# Side-chain swaps in a minibinder against a Catenulispora SCP domain-containing protein

The target is an SCP domain-containing protein from Catenulispora.

Target sequence: MTPPSSPSVPTFNSAAAVASALTEISTVRSWQGAAPLNVDPALVQAASKHTSDMVRTRNFSHSGSDGSSPTSRAQSMGCWALTKELIARGKPGDDIVRALMQDPDARQALLGFWNHKIGISAQQDPKTGDVYWTIELAWT

Starting binder sequence: MSATERLIEAARRLAREKGAELIGVGAAVRGKQAYLLAILRTPKGDFLYDLVVNEDAPDDDIEVFELDEVDADEFLKR

Predicted complex (target, then binder):
């Protein structure tokens, strides 16, 4: 017996959403004359772990459920030079990069001179449909 | 004073305003802008700030951006 499904429920493609956000960030950085950010596997892992934690607990916070901080999470994956973690929550298709750019500190981190590395994760809560985002930025 | 020196003094002023100690700085210039990355030690932890000014602009135009808490000992090694 196949469980019922809702054909009207949109599917969230997290890989496509992350790629689109990276392209948007890179585009705005290029307009400002800033060098592109390099995707870093350690930062992707830190972002993915924290996004998964926020979805599982529905706790939209920089504090991990295990008491971890943005810096301690990045360190646990091998990155010692995290400068800023950004988090966002929205719906599929929301332009979270544009939303983050409304905050001067977030905008400076995304466009900032000092950052060279980035990791992004996006995951949808299957029960609420909300999409949680984590962006990790680092000097090196 | 150079723009970098003005940013360092601004970071010292910021530290005094927050009851913090300025424990590290990194300076750079790109185009006509000077940048300072500052680490302020507070009772709650060590925090990064990014200070920016156009080289010919007055101190009133110095912008201060708050970044994250860091492990200053490890960050300064990098």
């Amino acid at each position: 017996m196949t469980p019922p499904s809702s054909p009207s429920v949109p599917t969230f493609n997290s890989a496509a959403a992350v790629a689109s956000a990276l392209t948007e960030i890179s585009t705005v950085r290029s307009w400002q004359g800033a060098a592109p950010l390099n995707v870093d596997p350690a930062l992707v892992q830190a972002a993915s772990k924290h996004t998964s934690d926020m979805v599982r607990t529905r706790n939209f916070s920089h504090s991990g459920s295990d008491g971890s901080s943005p810096t301690s999470r990045a360190q646990s994956m091998g990155c010692w030079a995290l400068t800023k973690e950004l988090i966002a929550r929205g719906k599929p298709g929301d332009d979270i990069v544009r939303a983050l750019m409304q905050d001067p500190d977030a905008r400076q981190a995304l466009l900032g001179f000092w950052n060279h590395k980035i990791g992004i994760s996006a995951q949808q809560d299957p029960k609420t449909g909300d999409v949680y985002w984590t962006i990790e930025l680092a000097w090196t | 004073m150079s723009a970098t020196e003005r940013l360092i003094e601004a970071a010292r002023r910021l530290a005094r305003e927050k009851g913090a100690e300025l424990i590290g700085v990194g300076a750079a210039v790109r185009g006509k802008q000077a940048y300072l990355l500052a680490i302020l030690r507070t009772p709650k932890g060590d925090f990064l700030y990014d200070l920016v000014v156009n080289e010919d602009a007055p101190d009133d135009d110095i912008e201060v951006f708050e970044l994250d808490e860091v492990d200053a000992d490890e960050f300064l090694k990098r």

All structures and binding effects described here, however plausible, are computed predictions rather than measurements.

## p.Phe65Tyr/p.Asp68Gly

Both swaps fall in the binder's fourth strand. Phe65 rests against target Pro104 and Gln108, while Asp68 pairs backbones with target Thr83, forms a salt bridge with Lys84 and hydrogen-bonds to the Glu85 backbone.

The variant ranks far worse than the starting design, which remains the parent sequence. No reliable complex emerges. Glycine removes the charge and may loosen the strand, although the tyrosine could also contribute.

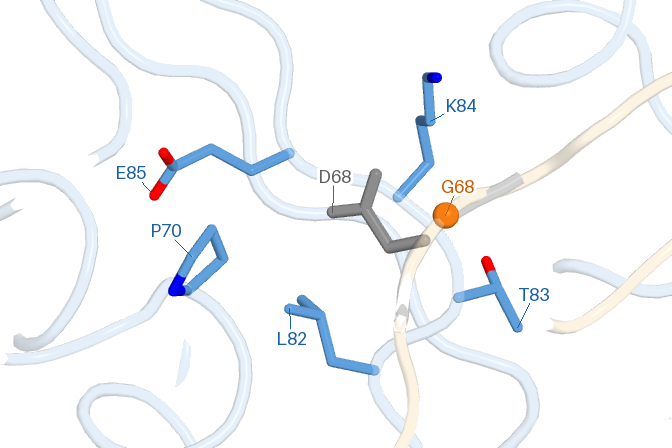
The p.Asp68Gly swap, overlaid on the parent's pose near target Thr83, Lys84 and Glu85, with the old residue gray, the new one orange and the target blue. Each close-up shows one of several predicted models, with close polar atoms joined by dashes; a bond that most other predictions lack is treated as absent in the text.

## p.Glu74Ala

Glu74, in the binder's second helix, lies against target Trp80. With alanine here the design ranks better and becomes the parent sequence.

Ala74 still meets Trp80, and target Trp139 now touches binder Val25 instead of Leu37. A small nonpolar group probably suits the indole ring better than a carboxylate, which prefers to stay in water.

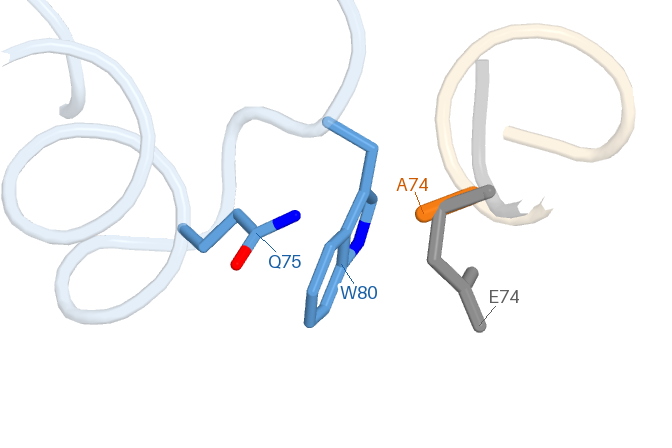
The p.Glu74Ala swap beside target Gln75 and Trp80.

## p.Ala27Leu/p.Glu69Tyr

Ala27, in the binder's first strand, only grazes target Trp114. Loop residue Glu69 hydrogen-bonds through its backbone to target Thr71.

Together the swaps are predicted to weaken binding and are dropped. Leu27 and Tyr69 make the same contacts as their predecessors, so the interface offers no clear explanation.

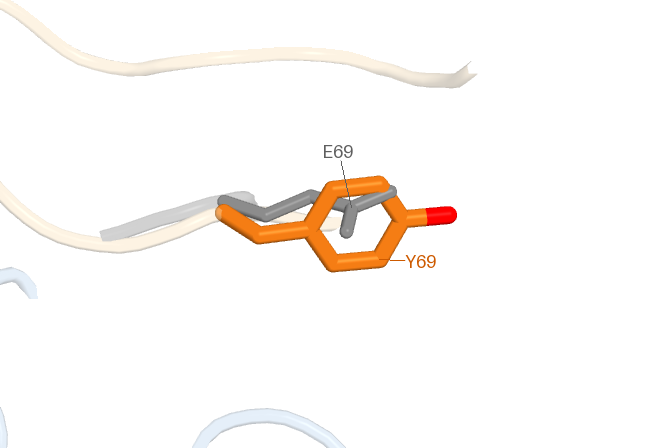
The p.Glu69Tyr swap, with no target residue near enough to draw.

## p.Arg30His/p.Leu37Ile

The binder's first-strand Arg30 touches target Phe113 and hydrogen-bonds to the backbone of target Gly33. Leu37, in its second strand, sits against target Trp114.

This variant ranks worse than the parent sequence. Both aromatic contacts survive, but the Gly33 bond disappears and binder Val25 loses touch with target Trp139. Isoleucine branches nearer the backbone and may fit less well than leucine, though its effect cannot be separated from the histidine's.

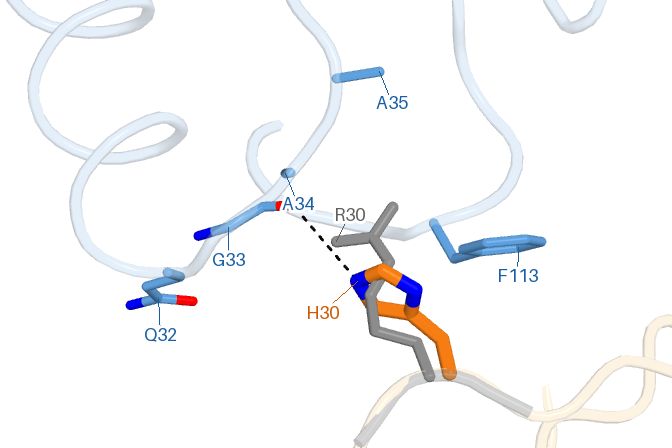
The p.Arg30His swap near target Gly33 and Phe113.

## p.Tyr35Phe/p.Leu67Asp

Tyr35, in the binder's second strand, contacts target Phe113 and Trp114. Leu67, in the fourth, lies along target Thr83 and Lys84.

Predicted binding weakens sharply, and the binder cannot be placed with confidence. Putting a charge where leucine provides nonpolar packing seems the likelier cause, but loss of the tyrosine hydroxyl may matter too.

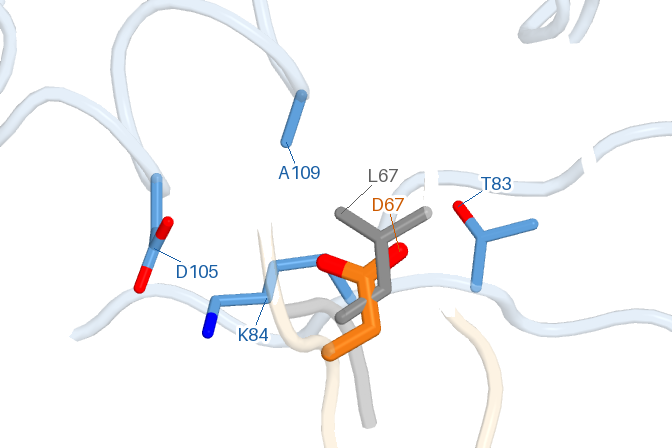
The p.Leu67Asp swap, overlaid on the parent's pose near target Thr83, Lys84 and Asp105.

## p.Asp50Pro

From the binder's third strand, Asp50 hydrogen-bonds to target Gln108 and Trp114. The proline variant ranks far worse and has no dependable binding mode.

Proline cannot make those side-chain bonds, and it lacks the amide hydrogen used in strand pairing. The damage may therefore extend to the binder's own sheet.

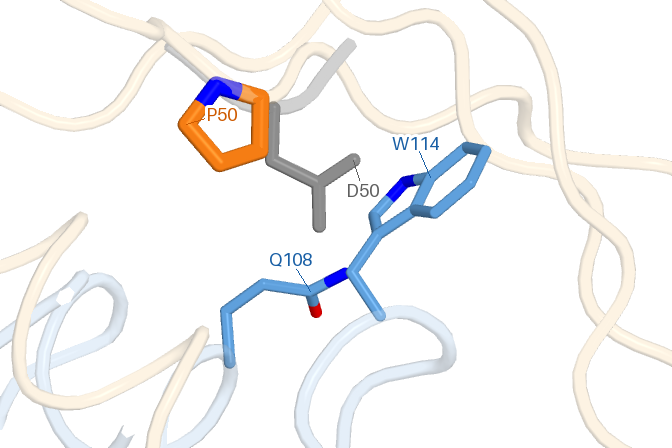
The p.Asp50Pro swap, overlaid on the parent's pose beside target Gln108 and Trp114.

## p.Val25Trp

Val25, in the binder's first strand, touches target Trp139. Swapping in tryptophan leaves the ranking essentially unchanged, and the parent sequence keeps valine.

Trp25 finds no lasting partner on the target, which suggests that the valine contact contributes little.

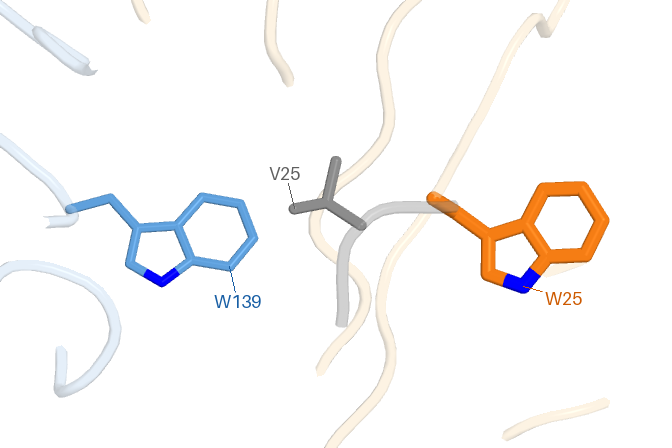
The p.Val25Trp swap near target Trp139.

## p.Ala28Arg/p.Leu37Tyr

The binder's first-strand Ala28 nestles against target Phe113 and Trp114, and binder Leu37 also meets Trp114. The double swap is predicted to weaken binding greatly.

No convincing complex forms. Both replacements are larger, so either could crowd the target's aromatic rings, and arginine also brings charge to a nonpolar patch.

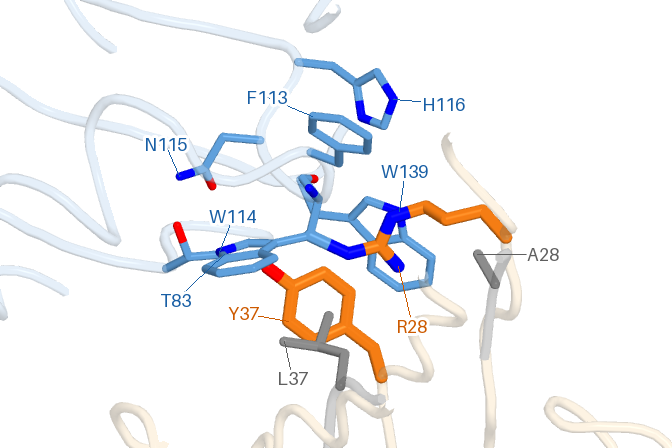
The p.Ala28Arg/p.Leu37Tyr swaps among target Phe113, Trp114 and Trp139.

## p.Phe65Gln/p.Val70Ser

Binder Phe65 covers target Pro104 and Gln108, whereas loop residue Val70 only brushes target Thr71 and Leu82.

The variant ranks far below the parent sequence, with its placement uncertain. Aromatic rings stack well on proline, and glutamine may be a poor substitute. An effect of serine on the loop cannot be excluded.

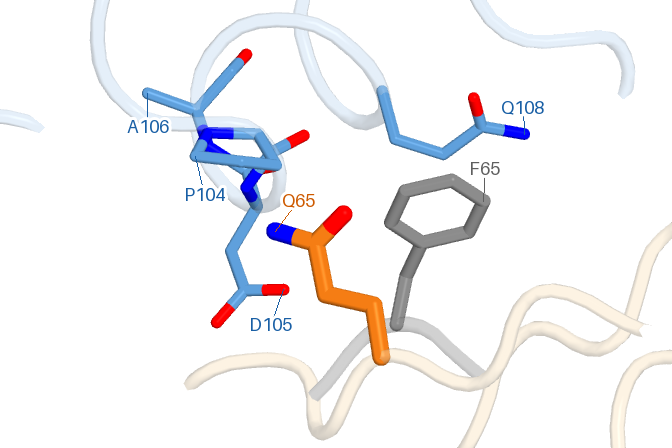
The p.Phe65Gln swap, overlaid on the parent's pose near target Pro104 and Gln108.

## p.Arg30Ala/p.Arg78Gln

Binder Arg30 contacts target Phe113 and bonds to the target's Gly33 backbone. Arg78, the binder's last residue, scarcely reaches target Trp80.

Replacing both is predicted to strengthen binding, and the pair is carried forward. Ala30 keeps the Phe113 contact, and Gln78 settles against target Ala81. The Gly33 bond is evidently dispensable. The gain may come from the new packing or from shedding long, charged side chains, and neither swap can be credited alone.

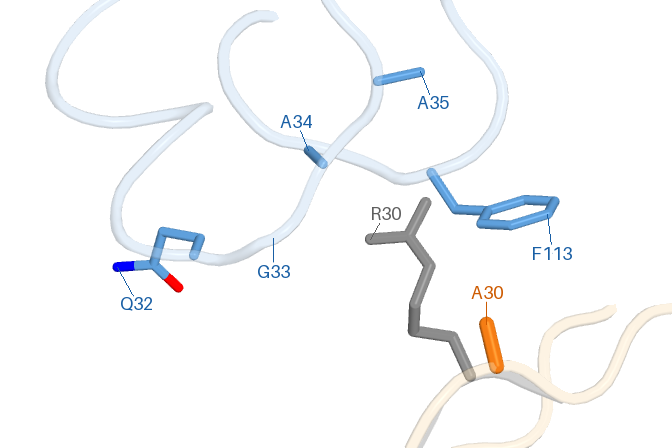
The p.Arg30Ala swap near target Gly33 and Phe113.

## p.Phe75Val

Phe75 extends from the binder's second helix to target Ala81, Thr83 and Trp139. With valine in its place, the design ranks far worse.

The prediction gives no trustworthy complex. Valine is also hydrophobic but is probably too short to span these residues, so size and shape appear to matter here.

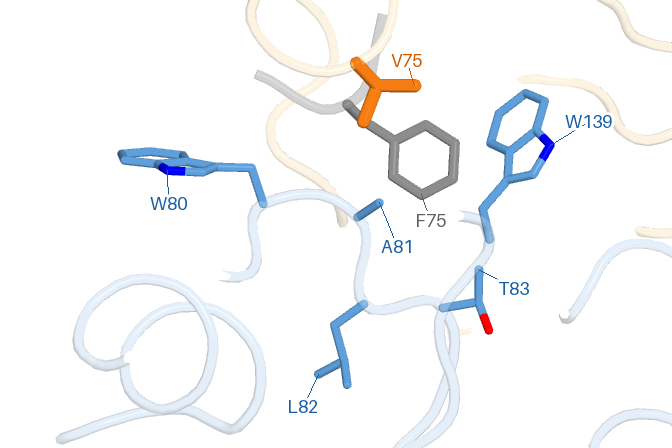
The p.Phe75Val swap beside target Ala81, Thr83 and Trp139.

## p.Ala30Trp/p.Phe65Glu

In the parent sequence, Ala30 touches target Phe113, and Phe65 lies on target Pro104 and Gln108. A large loss of predicted binding follows these swaps, with no well-defined bound position.

Glutamate removes the ring and adds negative charge near target Asp105, while tryptophan may be too bulky beside Phe113. Either could account for the result.

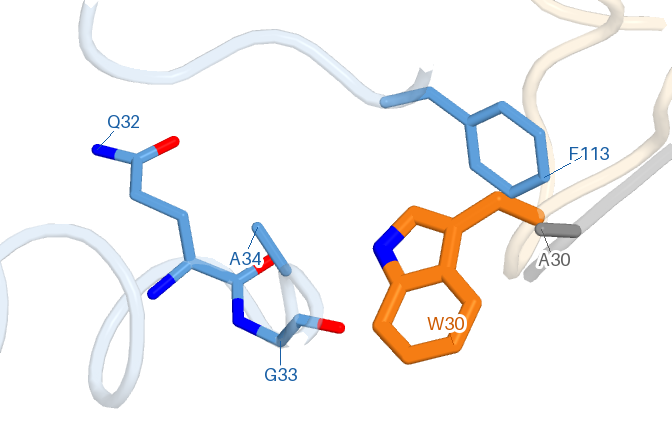
The p.Ala30Trp swap, overlaid on the parent's pose near target Gly33 and Phe113.

## p.Gly26Met/p.Leu37Val

Gly26, in the binder's first strand, makes only glancing contact with target Trp114. In the current parent, Leu37 reaches both target Trp114 and Trp139.

The variant ranks much worse. Met26 touches Trp139, but Val37 retains only Trp114. Binder Asp50 shifts its packing from target Gln108 to Trp114, and binder Leu67 loses target Thr83. Shortening residue 37, perhaps together with the added methionine, seems to disturb how the sheet sits.

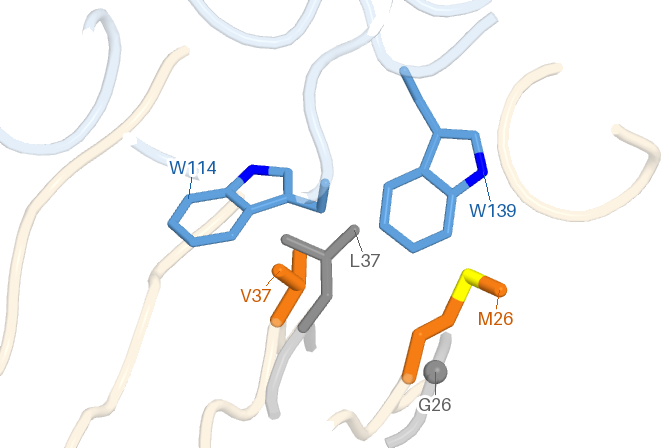
The p.Gly26Met/p.Leu37Val swaps beside target Trp114 and Trp139.

## p.Leu37Ile/p.Asp71Thr

Binder Leu37 contacts target Trp114 and Trp139, and loop residue Asp71 hydrogen-bonds to target Gln75. These swaps are predicted to weaken binding severely, leaving no credible arrangement of the two chains.

The result again fits a preference for leucine's shape at position 37, though threonine may also fail to maintain the Gln75 bond.

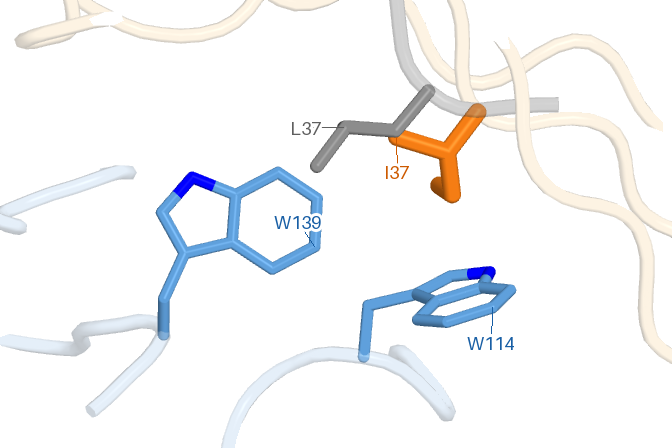
The p.Leu37Ile swap beside target Trp114 and Trp139.

## p.Gly26Lys/p.Asp60Glu

Binder Gly26 just skims target Trp114, and Asp60 sits in a binder loop without a consistent target contact. The variant ranks better, and both swaps enter the parent sequence.

Lys26 lies against target Trp114 and Trp139, while Glu60 remains unengaged and binder Asp50 loses its hydrogen bond to Trp114. Lysine's long hydrocarbon stem and positive tip both suit indole rings, making it the likelier contributor, although it is not tested alone.

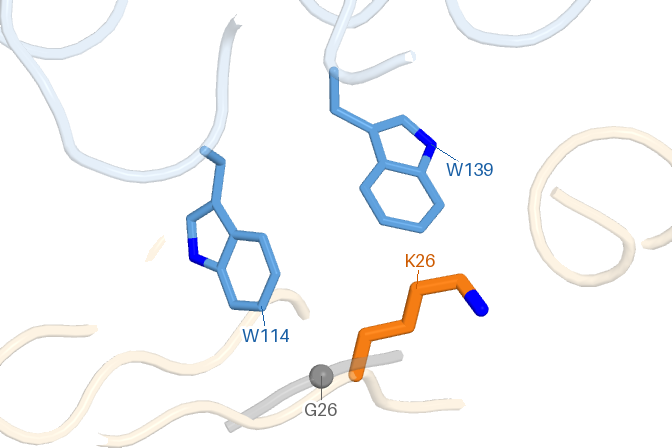
The p.Gly26Lys swap beside target Trp114 and Trp139.

## p.Leu36Pro/p.Asp68Met

Leu36, in the binder's second strand, has marginal contact with target Trp114. Binder Asp68 engages target Thr83, Lys84 and Glu85 through backbone pairing, a salt bridge and a hydrogen bond, respectively.

The pair ranks worse, and the binder docks differently. Met68 now meets target Val28, Trp31 and Gln32, while Pro36 grazes target Arg98. Losing the carboxylate, distorting a strand with proline, or both may undermine the original arrangement.

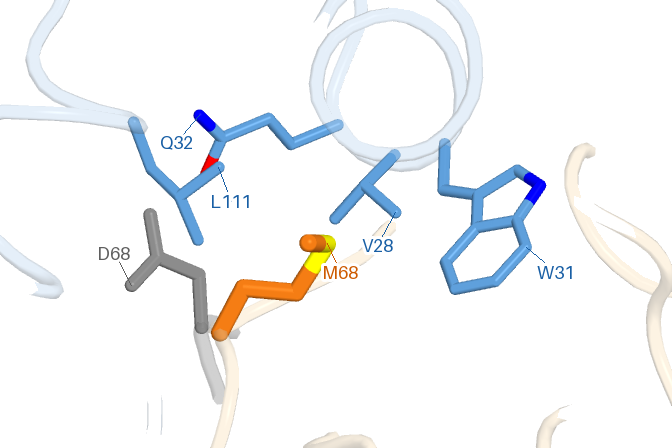
The p.Asp68Met swap near target Val28, Trp31 and Gln32, with the parent binder overlaid on the new pose.

## p.Leu48Tyr/p.Asp71Gln

Leu48, in the binder's third strand, presses on target Thr83, and binder Asp71 bonds to target Gln75. Binding is predicted to be far weaker after these swaps.

The complex is too uncertain to reveal new contacts. Tyrosine may crowd the target strand, and glutamine may disrupt the loop's hydrogen bond.

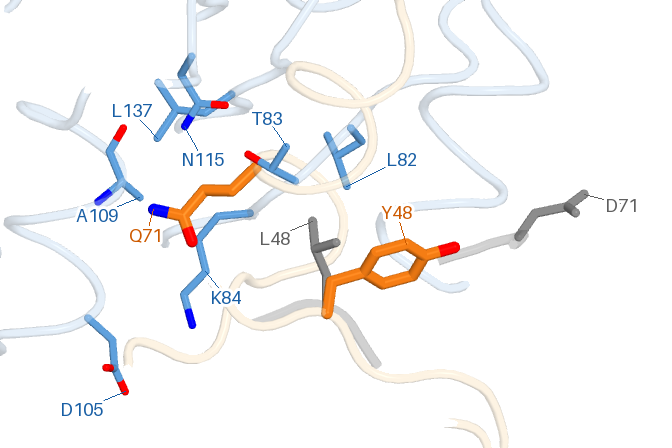
The p.Leu48Tyr/p.Asp71Gln swaps, overlaid on the parent's pose near target Leu82, Thr83 and Lys84.

## p.Ala28Ile

Binder Ala28 touches both target Phe113 and Trp114. The isoleucine variant ranks worse and is not kept.

Ile28 contacts only Trp114. That ring loses binder Lys26 and instead packs against binder Asp50 and Leu67, while Asp50 stops packing against target Gln108. The extra bulk appears to rearrange a close fit.

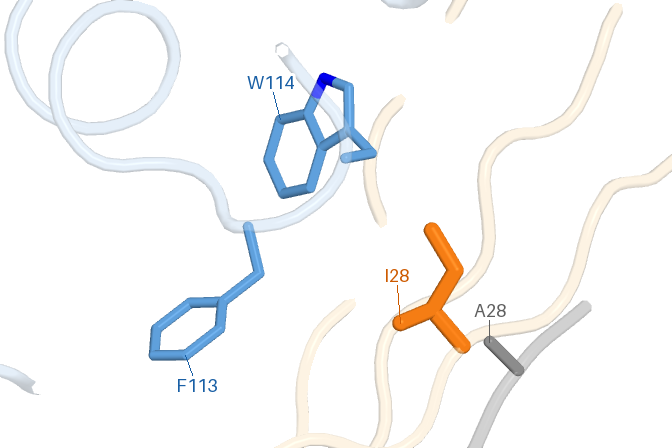
The p.Ala28Ile swap beside target Phe113 and Trp114.

## The final design and what the target favors

The best design carries p.Gly26Lys/p.Arg30Ala/p.Asp60Glu/p.Glu74Ala/p.Arg78Gln. It ranks far better than the start, and its interface is predicted with confidence.

Final binder sequence: MSATERLIEAARRLAREKGAELIGVKAAVAGKQAYLLAILRTPKGDFLYDLVVNEDAPDEDIEVFELDEVDADAFLKQ

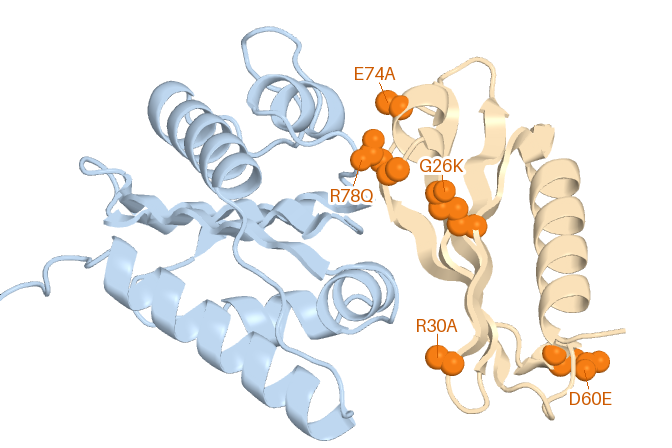
The whole final complex, with the target pale blue, the binder pale orange and side chains that differ from the start as orange spheres.

The predictions favor a binder sheet fitted closely to target Phe113, Trp114 and Trp139. On the binder, this means small residues at 28 and 30, aromatic Tyr35, leucine at 37 and a long lysine at 26. Beside them, binder Asp50 hydrogen-bonds to target Gln108, and Phe65 lays a ring against target Pro104.

Along target Thr83 to Glu85, the favored design pairs backbones through an acidic Asp68, with nonpolar support from binder Leu48 and Leu67. Nearby, binder Asp71 bonds to target Gln75. Around target Trp80 and Ala81, the predictions favor a small Ala74, a large aromatic Phe75 and a neutral Gln78.

Single swaps argue against bulk at binder position 28, proline at 50 and a short side chain at 75. Paired swaps argue, less decisively, against replacing Leu37, Phe65, Asp68 or Asp71, enlarging Leu48, placing a negative charge at 67 or introducing proline at 36.